The target was a DUF2147 domain-containing protein from Alphaproteobacteria, possibly a single domain of it.

Target sequence: MKWFSLALVFALSAFGTAQADIVGKSYNTGQSEEVESQSNTLNILFEACDFDATKICGRVTEIILPDGSVLEDDSIMPDGSVLQGSYMIVNLIEEAPGQYRKGRILAPDESLRDEKMKYYGFRVDENADGTITAAGCILTLCPRKLIWSPIN

Starting minibinder sequence: SLDDLEIDEDGNVFSFPVPKDDEDNDEYDPYYKKIFSKYGIDFDKFKKELPNLPNAEFDGNKLTFDYKGKYFILSKSETEDGYKLRVRVIVQ

All structures and binding effects described here came from computation, and none was measured.

In round 1, scoring L85V suggested better binding to the target. Leucine and valine at this binder strand position both lay against target L139, but the binder settled differently: its P51 reached target K145 and its F58 reached target P143, while some other contacts lapsed. The shorter side chain may have allowed a better overall fit. The swap was kept.

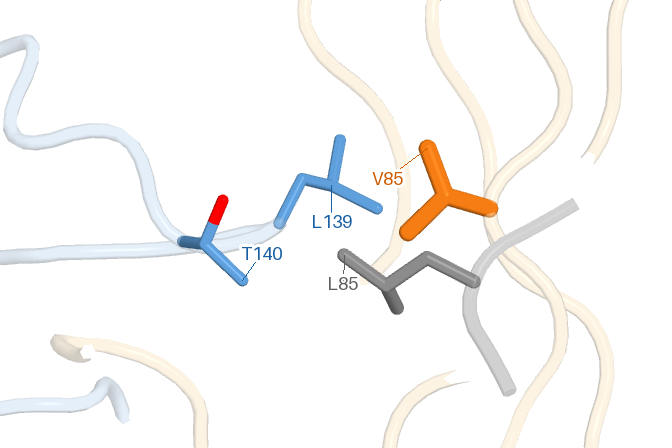
L85V near target L139 and T140, with the old side chain in gray, the new one in orange and target residues in blue. Only one of the repeated predictions is pictured each time, with dashes for its possible hydrogen bonds; the text counts only contacts that most of the models share.

Introduced into the best design so far, N25S/A56I produced a predicted gain in binding. Binder loop position 25 stayed peripheral, grazing target K102 and T140 as asparagine and only T140 as serine. In another loop, A56 had made no consistent contact, whereas I56 rested against target P143, and binder L74 also met target L139. Added nonpolar contact was a plausible cause, although neither swap was tested alone. Both were carried forward.

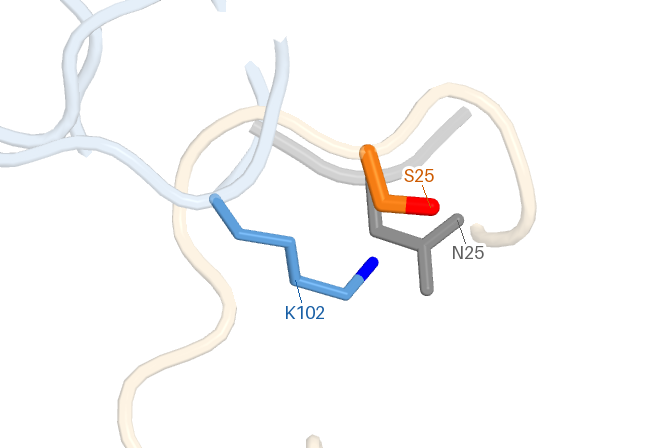
N25S beside target K102.

Carrying E23K/L50G, the binder was predicted to bind far worse than the best design so far. No reliable complex emerged, so the new contacts were unknown. Previously, binder loop residue E23 had formed a backbone-to-backbone hydrogen bond with target T140, and L50, in the second helix, had covered target L141, C142 and P143. Glycine removed that nonpolar side chain and tends to weaken helices, while lysine reversed a charge near a basic part of the target. Either could have been responsible, and both were discarded.

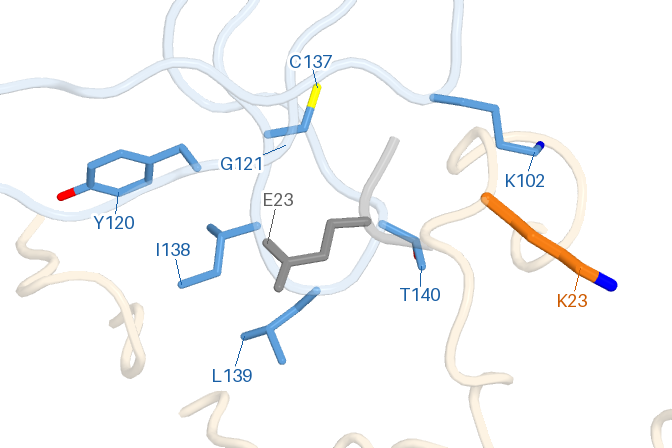
E23K, laid onto the earlier design's pose, near target K102, Y120, G121 and C137 to T140.

Scoring D59E in round 4 suggested essentially unchanged binding. On the binder's second strand, aspartate had skimmed target S111, Y120 and I138, and the longer glutamate leaned against S111. Binder N61 gained a hydrogen bond to target K118, while binder I56 left target P143. These changes may have offset one another, and D59 was retained.

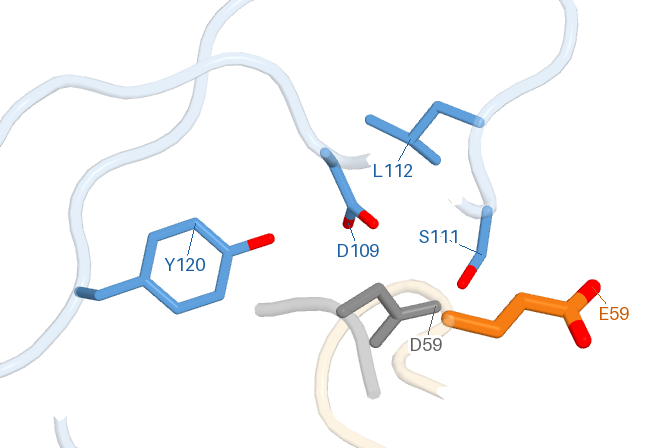
D59E with target D109, S111, L112 and Y120.

Added to the best design so far, D26S/Y32F produced a loss in predicted binding. Serine at binder loop position 26 gave up the salt bridge to target R123. In the first helix, F32 still touched target L139 and L141 but lacked the hydroxyl with which tyrosine had bonded to the L139 backbone. The binder also moved, losing the contacts of its V18 and E23 with target T140. The missing polar interactions probably mattered, but the swaps could not be judged separately and neither was kept.

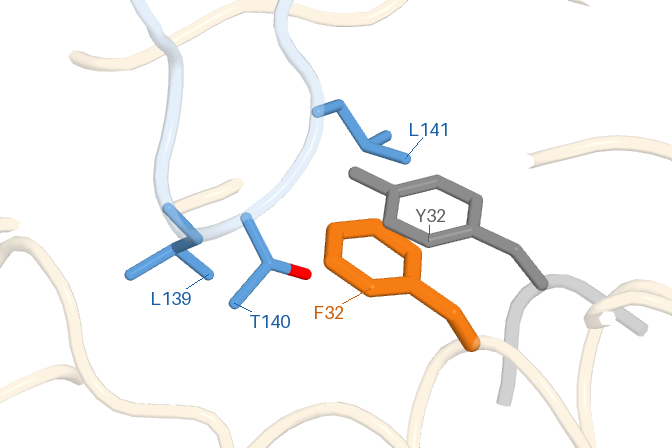
Y32F beside target L139, T140 and L141.

With E57K, the binder was expected to bind like the best design so far. Neither side chain at this position on the second strand engaged the target consistently, which probably explained why a charge reversal was tolerated. The swap was not adopted.

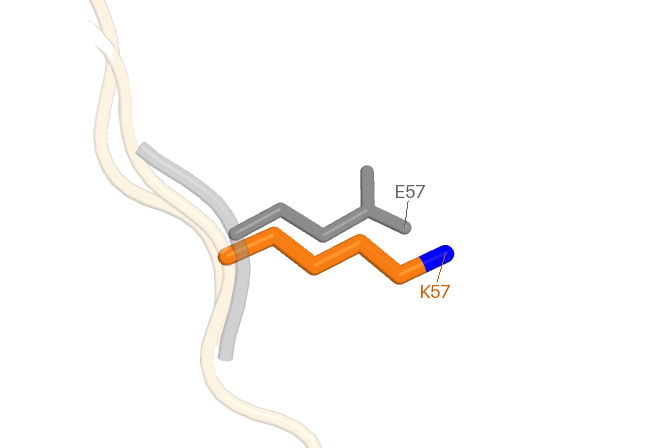
E57K, with no target residue close enough to be drawn.

In round 7, scoring Y32F/D59Y suggested much poorer binding. Binder F32 again lacked the hydrogen bond to target L139, and the binder again shifted, parting its V18 and E23 from target T140. Binder Y59 only brushed target E110, leaving the area around target S111, Y120 and I138 where aspartate had sat. The bulky ring may have been harder to accommodate than glutamate, though its effect was not isolated. The pair was dropped.

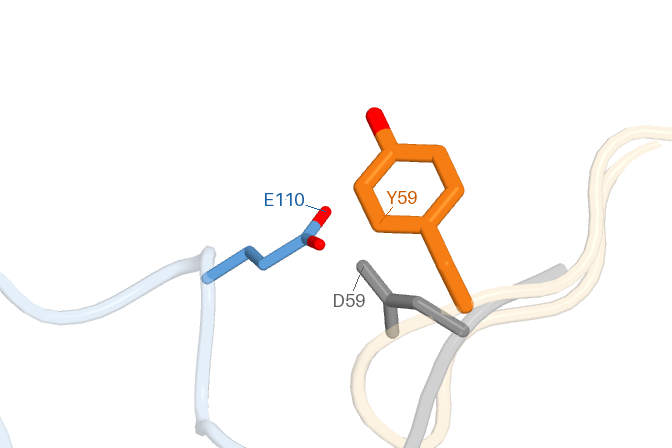
D59Y near target E110, with the old binder laid onto the new pose.

On the best design so far, G60I/L63W produced a predicted loss in binding. Isoleucine at binder loop position 60 pressed against target Y120, which glycine had only grazed. On the third strand, W63 touched target I138, L141 and P143 just as leucine had, while binder I56 lost its contact with that proline. Tryptophan may have crowded the patch, or the branched isoleucine may have strained the loop. Neither swap was kept.

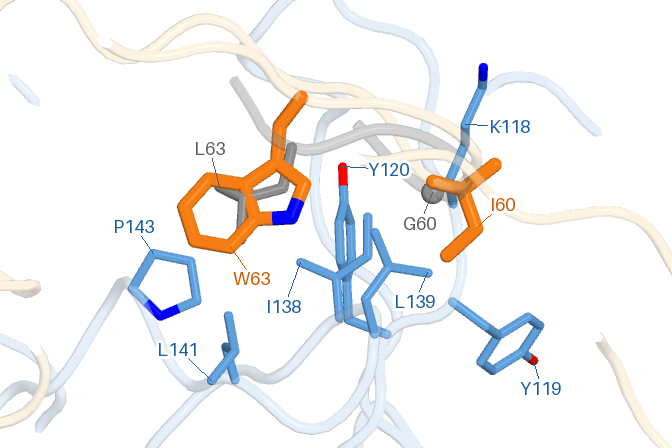
G60I/L63W among target K118 to Y120, I138, L139, L141 and P143.

Carrying D24G/D26E, the binder was predicted to bind worse than the best design so far. Binder loop residue D24 had hydrogen-bonded to the backbone of target K102, bonded through its own backbone to target R123, and lain against target R123 and C137. Glycine left only glancing contacts. Binder E26 kept the salt bridge to target R123 and added another to target R101, making the loss of D24 the likelier cause. Both swaps were set aside.

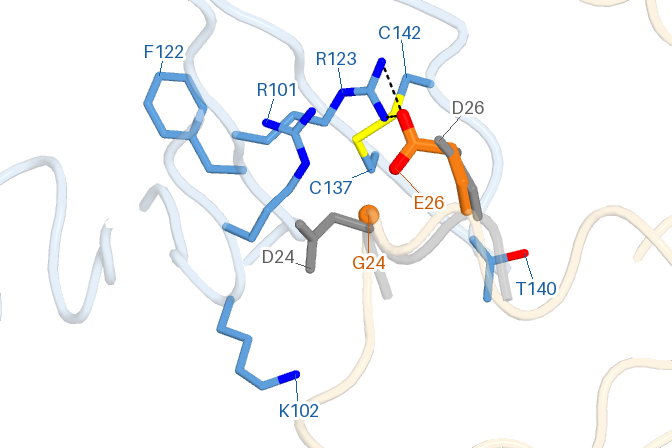
D24G/D26E near target R101, K102, F122, R123 and C137.

Scoring E23D in round 10 suggested unchanged binding. Binder D23 preserved both the negative charge and the backbone hydrogen bond to target T140, an interaction that need not depend on side-chain length. Binder L74 drifted from target L139 at no evident cost. E23 remained in place.

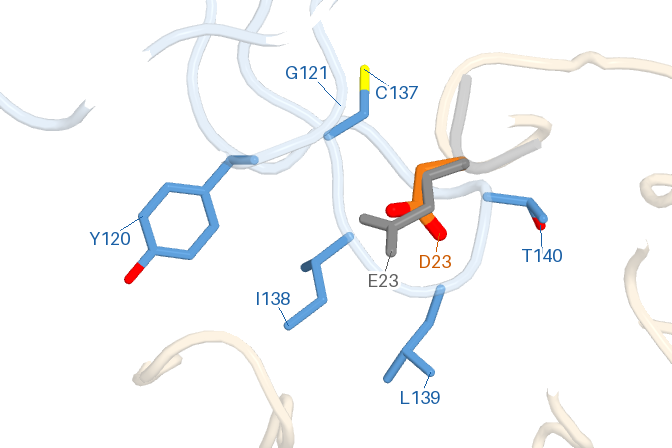
E23D alongside target Y120, G121 and C137 to T140.

Introduced alone, D24P produced a large predicted loss relative to the best design so far. Binder P24 still touched target C137, but the hydrogen bonds to target K102 and R123 disappeared, as did the backbone bond between binder E23 and target T140. Proline has neither a carboxylate nor a backbone NH, and its ring restricts loop geometry. Together with the glycine variant, this suggested that aspartate anchored the loop. The swap was rejected.

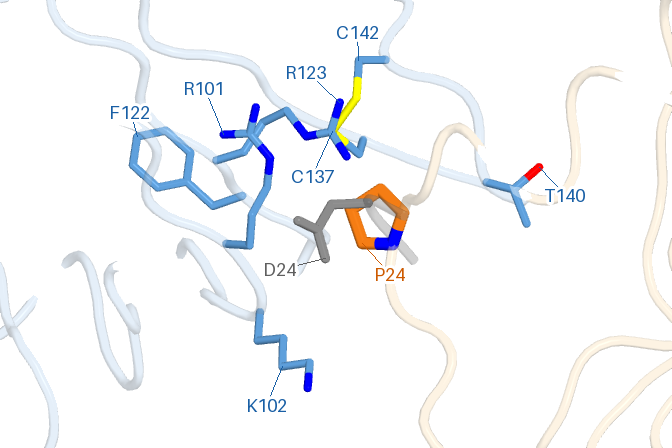
D24P near target R101, K102, R123, C137 and T140.

With Y83Q, the binder was expected to bind worse than the best design so far. Tyrosine, on the binder's fifth strand, had made only slight contact with target L139 and T140, and glutamine made none that persisted. Binder L74 also left target L139, but that had been harmless in round 10. A large, mostly nonpolar residue here may have supported the surrounding binder structure, and Y83 was kept.

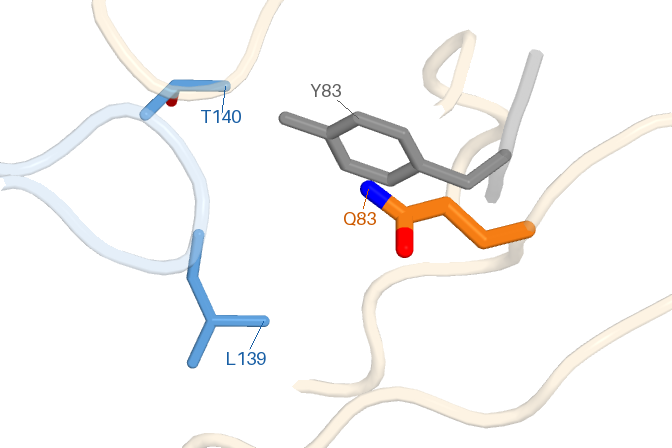
Y83Q near target L139 and T140.

In round 13, scoring L74V suggested far poorer binding. Valine on the binder's fourth strand still met target L139, as leucine had, while binder P51 lost target K145 and binder E23 gained target I138. These contacts did not explain so large a decline. The leucine-to-valine change that had helped at position 85 did not transfer to this site, and it was discarded.

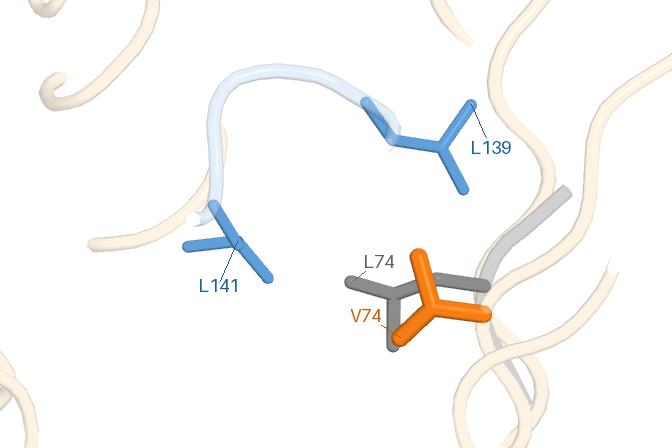
L74V beside target L139 and L141.

Placed in the best design so far, Y32F/Y83L produced no net change in predicted binding. Binder F32 touched target L139 without the hydrogen bond and no longer reached target L141, and binder L83 had no lasting target contact. The binder shifted and its V18 and E23 again lost target T140, but its D24 formed a salt bridge with target R123, which may have compensated. Neither tyrosine was therefore indispensable in this combination. The pair was not adopted.

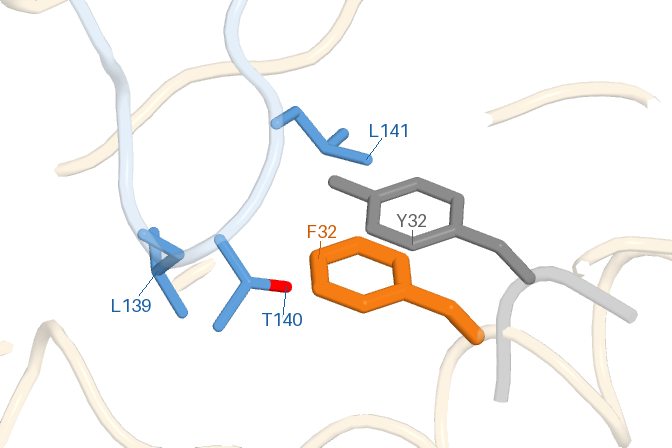
Y32F next to target L139, T140 and L141.

Carrying I56V/G60W, the binder was predicted to bind like the best design so far. The shorter binder V56 only grazed target P143, whereas binder W60 lay against target K118 and Y120. One loop's gain may have balanced the other's loss. The result also argued against bulk at position 60 as the sole problem in round 8. Neither swap was carried forward.

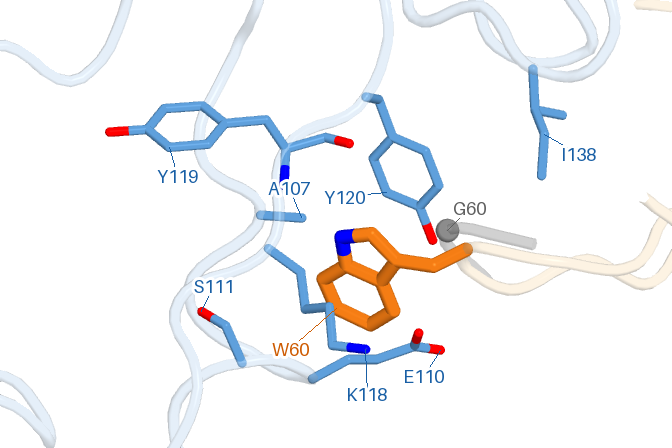
G60W near target E110, S111, K118 to Y120 and I138.

Scoring K62F in round 16 suggested unchanged binding. Lysine and phenylalanine on the binder's third strand both merely skimmed target I138 and L139, so the aromatic ring apparently found little nonpolar surface to bury. Binder F58 gained contact with target R144 without evident benefit, and K62 was retained.

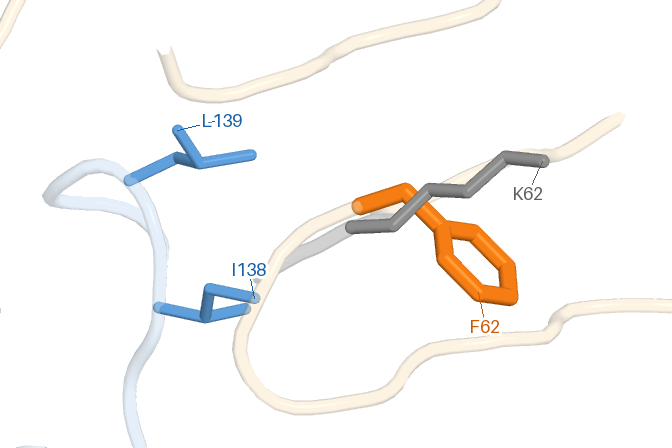
K62F near target I138 and L139.

Introduced into the best design so far, Y83K produced a predicted loss in binding. Like glutamine, lysine lost the tyrosine's light contact with target L139 and T140, and binder V87 replaced binder V85 against target L139. Since leucine had been tolerated, albeit alongside Y32F, the position appeared to prefer nonpolar character. The swap was dropped.

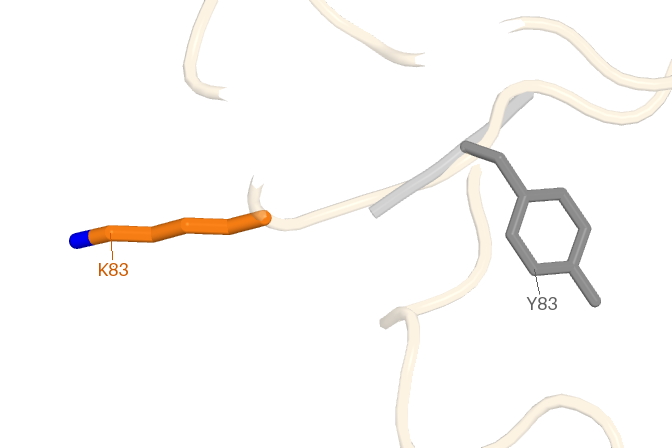
Y83K, with the old binder laid onto the new pose and no target residue close enough to be drawn.

The best design overall was that of round 2, carrying N25S/A56I/L85V. It was predicted to bind far better than the starting design, with a confidently modelled interface.

Final sequence: SLDDLEIDEDGNVFSFPVPKDDEDSDEYDPYYKKIFSKYGIDFDKFKKELPNLPNIEFDGNKLTFDYKGKYFILSKSETEDGYKVRVRVIVQ

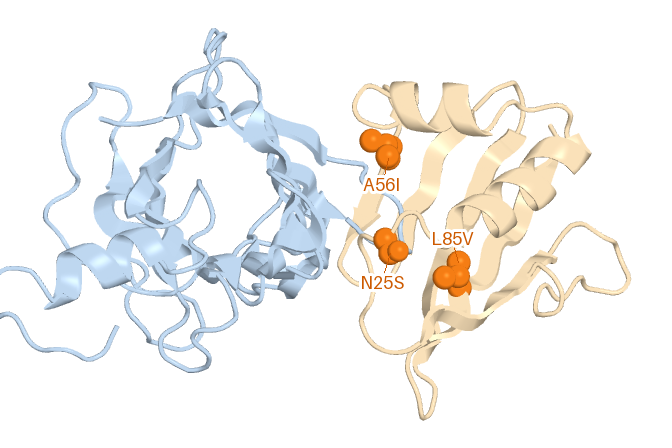
The final complex, with the target in pale blue, the binder in pale orange and side chains that differ from the start as orange spheres.

The predictions favored a binder that enclosed the target's largely nonpolar I138 to P143 loop with well-fitted hydrophobic side chains. Binder L74 and V85 met target L139, binder V18 and Y28 met target T140, binder F43, L50 and L63 surrounded target L141, and binder I56 and F58 covered target P143. Size preferences were local, with valine favored at 85 and leucine at 74. Binder position 83 did best with tyrosine or, in combination, leucine.

Against the target's basic patch, the predictions favored an acidic binder loop, with D22 paired with target K102, D26 with target R123, and D24 hydrogen-bonded to both. Either acid served at binder position 23, whose backbone bonded to target T140. Binder Y32 added a hydrogen bond to the target L139 backbone, and every variant lacking it shifted without improving.

The swaps to avoid on these predictions were D24P, L74V, Y83Q and Y83K, along with the pairs E23K/L50G, D24G/D26E, D26S/Y32F, Y32F/D59Y and G60I/L63W. The peripheral binder positions 57 and 62 tolerated the changes tried but gained nothing from them.